# Designing an antibody against flagellar protein FlgN

Target, bacterial FlgN: MPGYFLSFALANEVFQPSDRLVLLKRREELYRKLLELSQRQFVESETREWDWLLDLKQKCIDELMKLDELENQWNEIHRLDYSPQELETLQNLESLLGRLLESEEATENSMNLEKQFLSKEMSQLRQQVHYSQGSKNPTPGRTKKIY

Starting antibody Fv, numbered sequentially along each chain: VH: QVQLQQSDAELVKPGASVKISCKASGYTFTSYSMHWAKQKPEQGLEWIGYIYPGNGKTKYNEKFKGKATLTADKSSSTAYMQLNSLTSEDSAVYFCKRTRSKHWGQGTTLTVSS VL: DIQMTQSPASLSVSVGETVTITCRASENILEALAWYQQKQGKSPQLLVYAGDNLADGVPSRFSGSGSGTQYSLKINSLQSEDFGSYYCQHVLSAPRTFGGGTRLEIK

Predicted complex (target, then binder):
């Protein structure tokens, strides 16, 4: 059953302040998995063996979209500055997503929709990191997707 | 609609070679890799390798390098596996399977006997 | 090479029972795992791909789960047509190693 942390959040009925870190940590796990899948697709590019990898990458993308929705719901309830642990996680996410985008650009067979999704994720993440590092107490937020 | 039809059972002597075929239908042959697996009686499955018919690239389990050679004929939509220098350890059922297909070929029984 | 350890090797159960078969990979396979069913004298058939996706036409009493190095196939409310052998296979990289198999016998 994917999304154990997502099931935990739903079972509590109301998001707790600490649930944001749980969502960010799950996002970090998904980015690490996506990066490894992307690097495997690059290695396999000459043989078209990536069909299984594409299914796995799509499952990661689908869960990331669910995490976006849950983070938006958290933001509707809470307006808190990032904790030190959340800030560290945001910096890790930025590093991972940068490596992921480089890997996806090197792979000529990546889907355009996947690249567009990841590029938007990077833009949002860089705004969050910028506000946490250099702006007076802004409340960082993610751009909501309209679906 | 995907169908993989393998060649008939073979009975051969040690030291010989055999070429097993897998004729594909119901999909674009050059767009998917074809995998091969070995199953000895009352034993598990071993992955042999694959061929991508679109460009002829192959990948082998190191255990089968030198034993198995995978080829494909685009014009007949047929994949082939040649097995060389046969011994009794090569007696098995051999399957072909397209990547992501639910169904495998029906299997080709190879018996190597003196 | 990634080793796949499948257990149990055999299992004798009654119709209506729930069965769980497990596979352990020697390293993280990122849910790149397939499950197959093989009836006596037949070729294998895909049951589950990508760790938990049911192949077309597979009854919902079958389910796959797991992540990292630990994976399971569960059969709820076993039917008489479910007996046979079951295999896991990682599909992350070559060689695409199979587990040792599980023979499911109806008691």
């Amino acid at each position: 059953m994917p999304g154990y942390f997502l099931s935990f959040a739903l079972a509590n009925e109301v998001f707790q302040p600490s649930d944001r870190l749980v969502l960010l940590k799950r996002r970090e796990e998904l980015y690490r998995k996506l990066l490894e899948l992307s690097q495997r697709q690059f290695v396999e590019s000459e043989t078209r063996e990536w069909d299984w990898l594409l299914d796995l990458k799509q499952k990661c993308i689908d869960e990331l979209m669910k995490l976006d929705e849950l983070e938006n719901q958290w933001n509707e309830i809470h307006r808190l500055d990032y904790s030190p642990q959340e800030l560290e996680t945001l910096q890790n996410l930025e590093s991972l997503l940068g490596r992921l985008l480089e890997s996806e650009e090197a792979t000529e067979n990546s889907m355009n929709l996947e690249k567009q999704f990841l590029s938007k994720e990077m833009s949002q993440l860089r705004q969050q990191v910028h506000y946490s590092q250099g702006s007076k107490n802004p409340t960082p937020g993610r751009t909501k997707k309209i679906y | 609609q995907v169908q993989l039809q393998q060649s008939d059972a073979e009975l051969v002597k040690p030291g010989a070679s055999v070429k097993i075929s897998c004729k594909a239908s119901g999909y674009t042959f050059t767009s998917y890799s074809m995998h091969w697996a070995k199953q000895k009686p009352e034993q598990g499955l071993e992955w042999i390798g694959y061929i991508y018919p679109g460009n002829g690239k192959t990948k082998y389990n190191e255990k089968f390098k030198g034993k198995a050679t995978l080829t494909a004929d685009k014009s007949s939509s047929t994949a082939y596996m040649q097995l060389n220098s046969l011994t009794s350890e090569d007696s098995a059922v051999y399957f072909c399977k397209r990547t992501r297909s639910k169904h495998w070929g029906q299997g080709t029984t190879l018996t190597v006997s003196s | 090479d990634i080793q796949m350890t499948q257990s149990p090797a055999s299992l004798s159960v009654s119709v209506g029972e729930t069965v769980t078969i497990t596979c352990r990979a020697s390293e993280n396979i990122l849910e790149a795992l397939a499950w197959y069913q093989q009836k006596q004298g037949k070729s294998p058939q895909l049951l589950v791909y990508a760790g938990d996706n049911l192949a077309d036409g597979v009854p919902s009493r079958f389910s796959g789960s797991g992540s990292g190095t630990q994976y399971s196939l569960k059969i709820n409310s076993l039917q008489s047509e479910d007996f046979g052998s079951y295999y896991c296979q990682h599909v992350l990289s070559a060689p695409r190693t199979f587990g040792g198999g599980t023979r499911l016998e109806i008691k």

All structures and binding outcomes here are computational predictions, not laboratory measurements.

## 1. CDR-H2 and CDR-L2

If we make heavy Y52R + light D52F, does predicted binding suffer?

Result: Yes, it is predicted to suffer. In the parent, the best design so far, heavy Y52 rests against target T47 and R48, and light D52 forms a salt bridge with target K59. The variant cannot be placed reliably, but arginine might repel target R48, and phenylalanine cannot pair with lysine's charge.

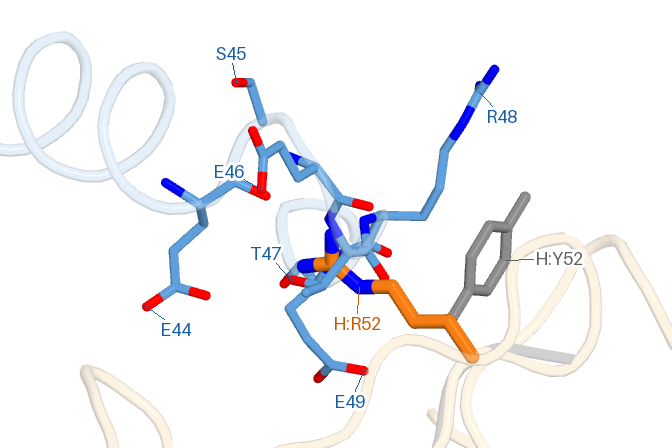
Heavy Y52R overlaid on the parent's pose near target T47 and R48, with the old side chain gray, the new orange and target residues blue. Throughout, dashed lines are the polar contacts of just the one model drawn; the description keeps to bonds found in a majority of the models.

## 2. CDR-L1

In which direction does light L30K + A32L push predicted binding?

Result: Downward, in the model. The parent's light L30 lies against target K33, E36 and L37, while light A32 grazes target L56. No dependable pose emerges. Added charge or added bulk could be responsible.

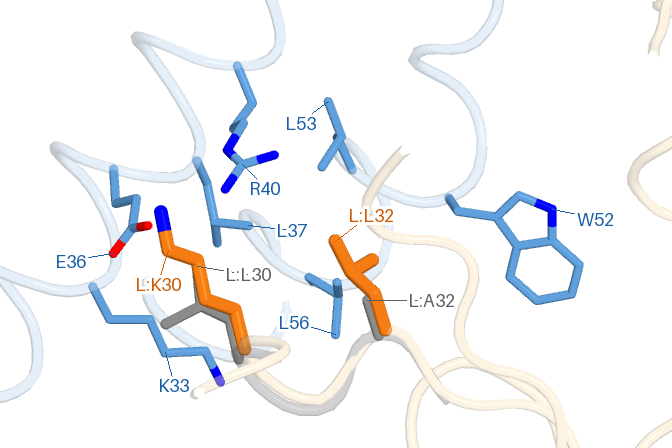
Light L30K + A32L overlaid on the parent's pose near target K33, E36, L37 and L56.

## 3. CDR-L2 and CDR-L3

Is light A50Y + S93T a predicted upgrade over the parent?

Result: No, it is a predicted downgrade. In the parent, light A50 sits against target L56 and its backbone hydrogen-bonds to target K59; light S93 hydrogen-bonds to target R40. The variant's placement is uncertain, though tyrosine may overfill alanine's space.

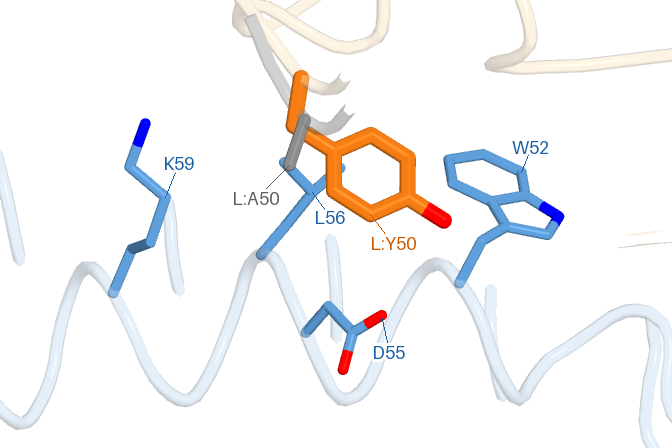
Light A50Y near target L56 and K59.

## 4. CDR-L2 and CDR-L3

Would light N53S + R96K hurt predicted binding?

Result: No, predicted binding improves, and this design becomes the parent. Light S53 hydrogen-bonds to target K59, which asparagine only brushed. Light K96 keeps the salt bridge to target E49 and also packs against it. Either may help, even though light S93 loses its hydrogen bond to target R40.

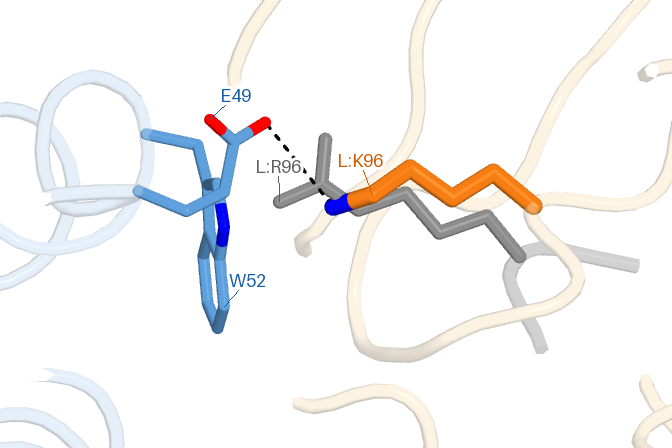
Light R96K near target E49 and W52.

## 5. CDR-H1 and CDR-H2

Which way does heavy S33Y + Y50V move predicted binding?

Result: Sharply downward, by prediction. The parent's heavy S33 hydrogen-bonds to target E49, and heavy Y50 covers target T47 and E49. With no trustworthy pose, we can only suspect crowding from the new tyrosine or a gap left by valine.

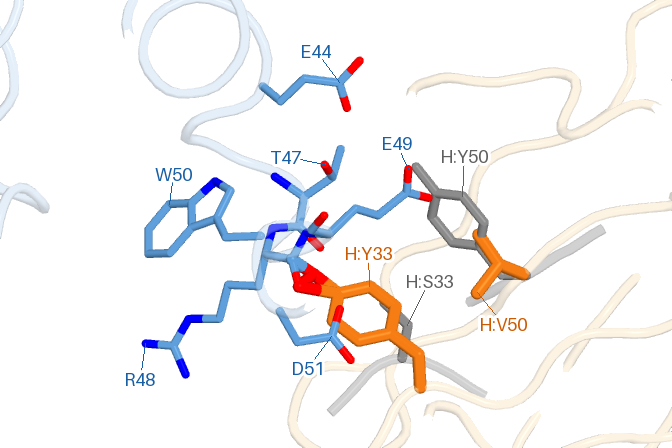
Heavy S33Y + Y50V near target T47 and E49.

## 6. CDR-L3

Does light L92M + S93T upgrade predicted binding?

Result: No, the model downgrades it. Light L92 leans on target R40, whereas methionine contacts target W52 instead. Light 93 stays marginal. Heavy S33 gains packing with target E49 while light K96 loses it. Leaving target R40 uncovered may be the cost.

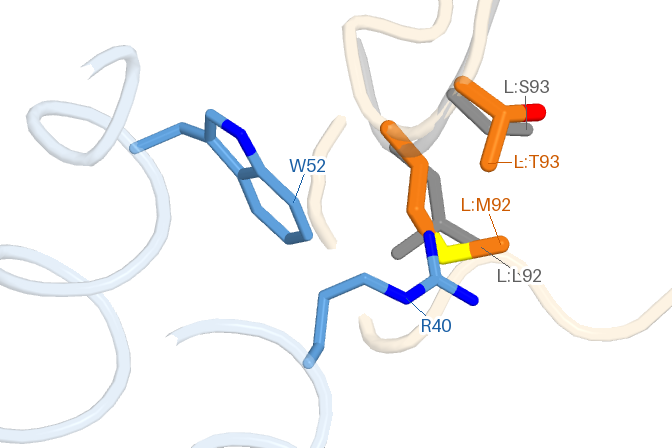
Light L92M + S93T near target R40 and W52.

## 7. CDR-H2 and CDR-L1

With heavy K57R + light E31D, does predicted binding suffer?

Result: Yes, it is expected to weaken. Both salt bridges survive, heavy 57 to target E46 and light 31 to target K33. Light D31 even adds packing there, and heavy T99 gains a hydrogen bond to target D51. These contacts do not explain the decline.

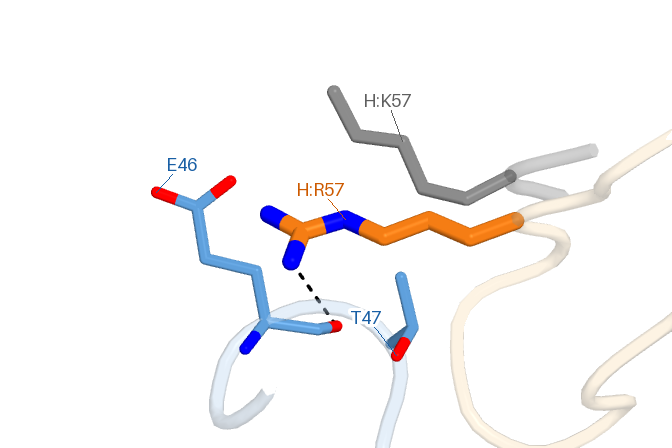
Heavy K57R near target E46 and T47.

## 8. CDR-L1

Where does light L30K alone send predicted binding?

Result: Steeply downward in the calculation, with no reliable pose. This parent's leucine touches target E36, which lysine could in principle pair with. But target K33 and R40 are nearby, and the spot probably suits a nonpolar side chain better.

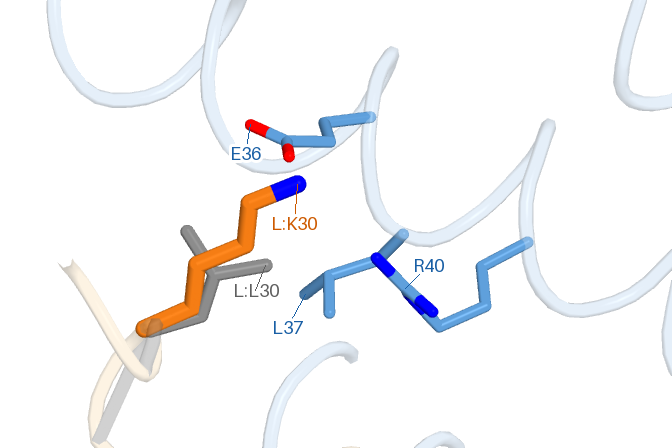
Light L30K overlaid on the parent's pose near target E36, L37 and R40.

## 9. CDR-H3

Is heavy R100N an upgrade for predicted binding?

Result: Yes, it is a predicted upgrade and our new parent. Arginine lay against target D51 and formed a salt bridge with target D55. Asparagine gives up that bridge but hydrogen-bonds to target W52, including its backbone, while its own backbone bonds to target D51. Light K96 gains a salt bridge to target D51, and light V91 now touches that residue. A shorter polar side chain seems to let this target loop settle in.

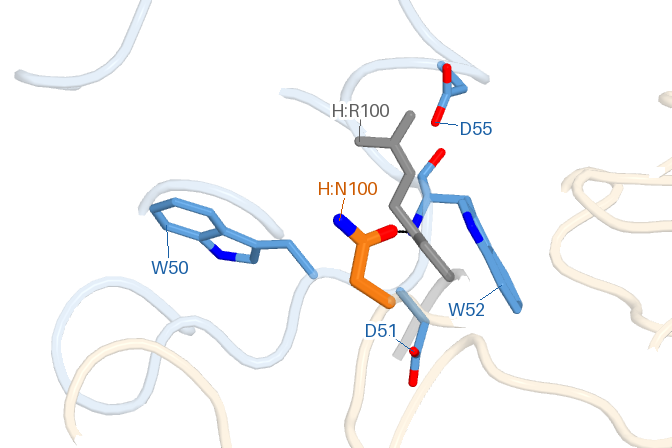
Heavy R100N near target D51, W52 and D55.

## 10. CDR-L3

If we make light S93N, does predicted binding suffer?

Result: No, predicted binding holds about steady, and we keep the parent. Serine and asparagine both only skim target R40, so little seems to depend on this swap.

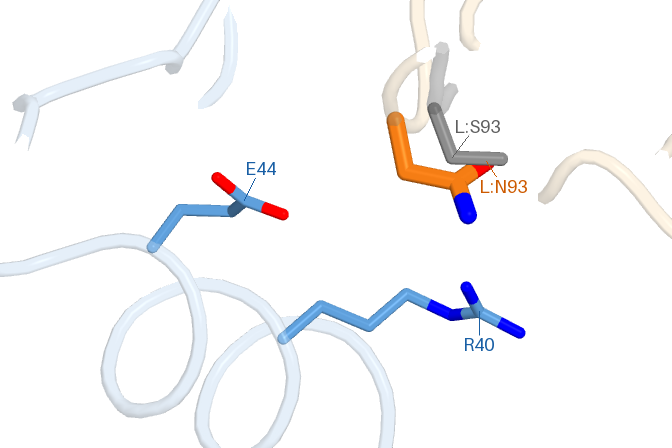
Light S93N near target R40 and E44.

## 11. CDR-H3 and CDR-L3

In which direction does heavy T99I + light V91T push predicted binding?

Result: Upward, in the model, so both mutations carry forward. Heavy 99 trades a hydrogen bond to target D51 for packing against target E49 and D51; even acidic residues have carbon atoms that isoleucine can cover. Light T91 keeps valine's contact with target D51 but loses target W52. Heavy S33 and Y52 also lose contacts with target T47 and E46, respectively. Neither mutation can claim the gain alone.

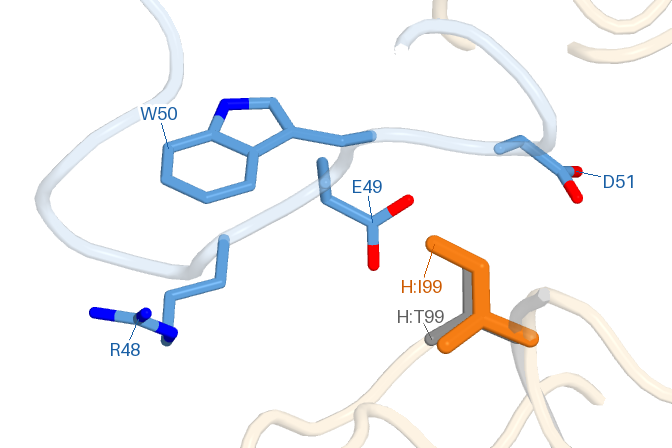
Heavy T99I near target E49 and D51.

## 12. CDR-H3 and CDR-L3

Is heavy N100T + light S93G a predicted upgrade?

Result: No, it is a large predicted downgrade. Heavy T100 still contacts target D51 and W52 but lacks asparagine's hydrogen bond to the backbone of the latter. Heavy I99 loses its packing against target E49 and D51, which new contacts elsewhere apparently fail to offset. Light G93 remains peripheral, though glycine could loosen its loop.

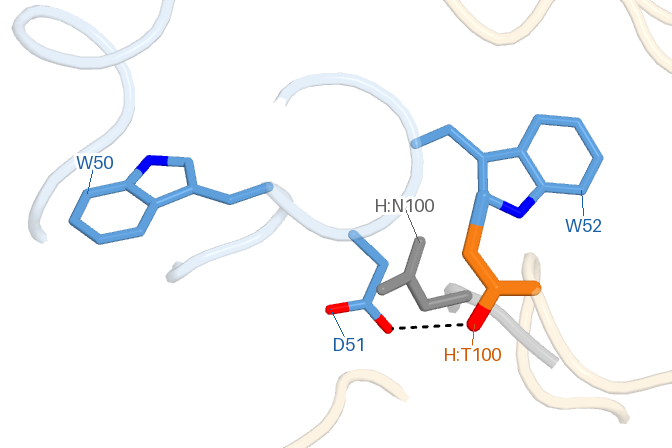
Heavy N100T near target D51 and W52.

## 13. CDR-H1

Would heavy S33K hurt predicted binding?

Result: Yes, predicted binding suffers badly, and no credible pose remains. The parent's serine hydrogen-bonds to target E49. Lysine offers a complementary charge but is probably too long for the space.

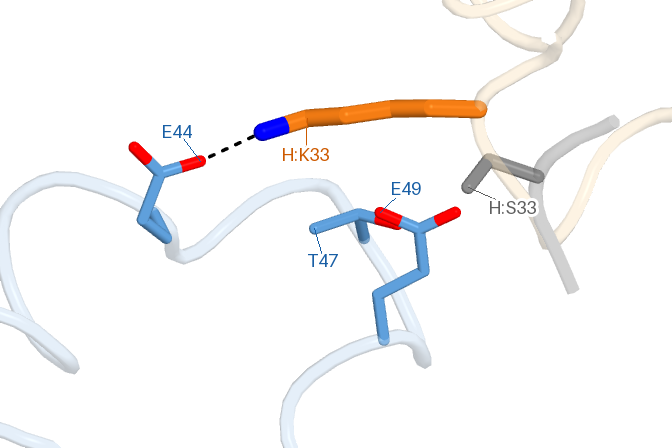
Heavy S33K near target T47 and E49.

## 14. CDR-H2 and CDR-L3

Which way does heavy Y50N + light K96R move predicted binding?

Result: Far downward, by prediction. Heavy N50 hydrogen-bonds to target E49 but loses tyrosine's contact with target T47. Light R96 bridges to target E49 but not to target D51. The pose shifts, breaking hydrogen bonds from heavy S33 and H35 to target E49, and from heavy N100 to the backbone of target W52. Either mutation could unsettle this network.

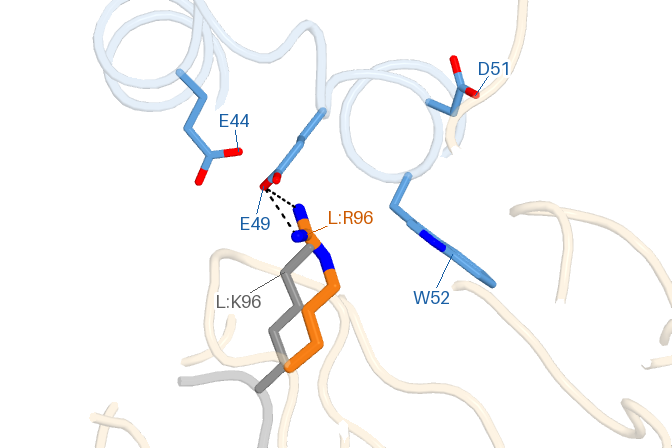
Light K96R near target E49 and D51.

## 15. CDR-H1 and CDR-L2

Does heavy S33M + light A50R upgrade predicted binding?

Result: No, predicted binding falls greatly, and the pose is unresolved. The parent's heavy S33 bonds to target E49, and light A50 nestles against target L56 and K59. Both replacements are bulkier, so crowding is plausible, as in earlier designs at these positions.

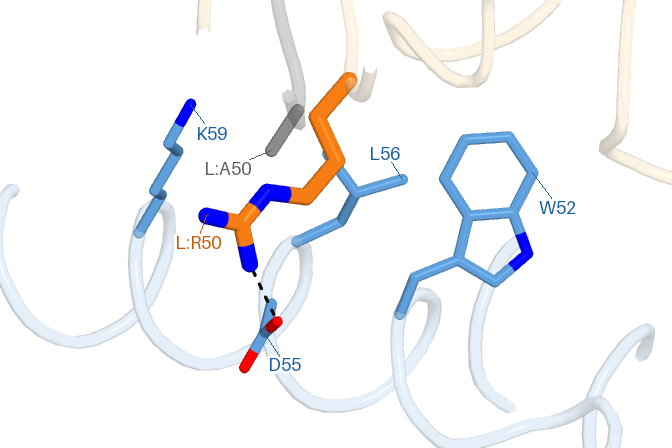
Light A50R near target L56 and K59.

## 16. CDR-H3 and CDR-L1

With heavy I99T + light L30D, does predicted binding suffer?

Result: Yes, the predicted loss is severe, and the antibody takes a different pose. Heavy T99 touches target D51 but not target E49. Light 30 leaves target K33, E36 and L37 and only grazes target W52. Earlier parents tolerated heavy T99, which casts suspicion on the aspartate without proving it responsible.

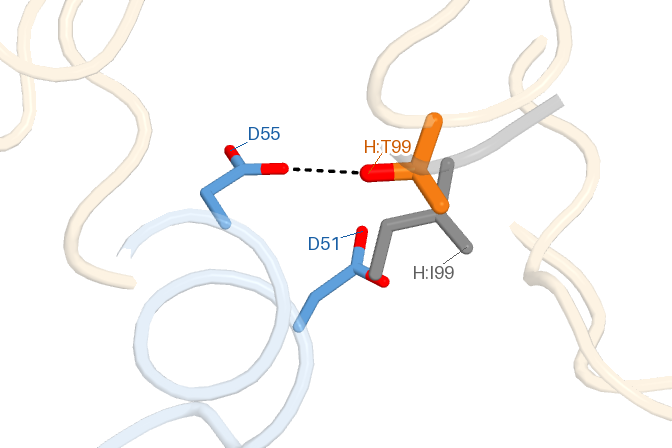
Heavy I99T near target D51 and D55, with the parent overlaid on the new pose.

## What FlgN wants from a binder

Design 11 is the best overall, carrying heavy T99I + R100N and light N53S + V91T + R96K. It is predicted to bind far better than the start, with moderate confidence in its interface.

Final sequence: VH: QVQLQQSDAELVKPGASVKISCKASGYTFTSYSMHWAKQKPEQGLEWIGYIYPGNGKTKYNEKFKGKATLTADKSSSTAYMQLNSLTSEDSAVYFCKRINSKHWGQGTTLTVSS VL: DIQMTQSPASLSVSVGETVTITCRASENILEALAWYQQKQGKSPQLLVYAGDSLADGVPSRFSGSGSGTQYSLKINSLQSEDFGSYYCQHTLSAPKTFGGGTRLEIK

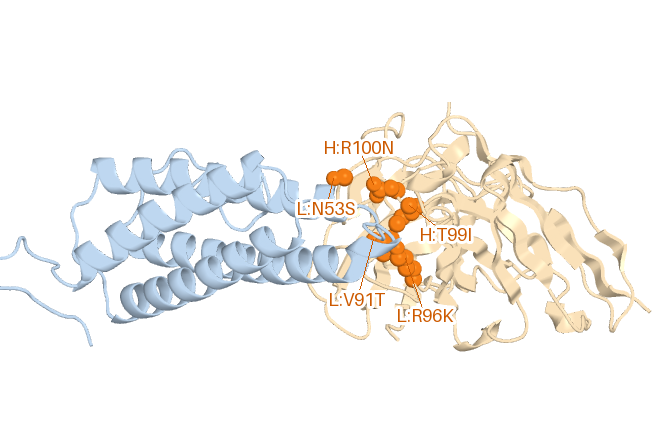
The final complex, target pale blue and binder pale orange, with side chains changed from the start as orange spheres.

The predictions favor a close fit around the target loop from E49 to W52. Small heavy S33 and heavy H35 hydrogen-bond to target E49, while light K96 pairs with both target E49 and D51. Aromatic heavy Y50, nonpolar heavy I99 and compact light T91 pack around those acids. Heavy N100 supplies hydrogen bonds, and light L46 and Y49, both framework residues, lie against target W52.

On the flanking helices, the predictions favor leucine at light 30 and 92, and small light A50 with polar light S53 beside target K59. They retain opposite charges too: light E31 for target K33, light D52 for target K59, and heavy K57 for target E46. Light 93 tolerates asparagine.

The predictions argue against bulk at heavy 33 and charge at light 30. Less firmly, since these mutations came in pairs, they discourage enlarging light A50 or replacing heavy Y50, Y52 or N100. A complementary charge appears useful only where the side chain also fits.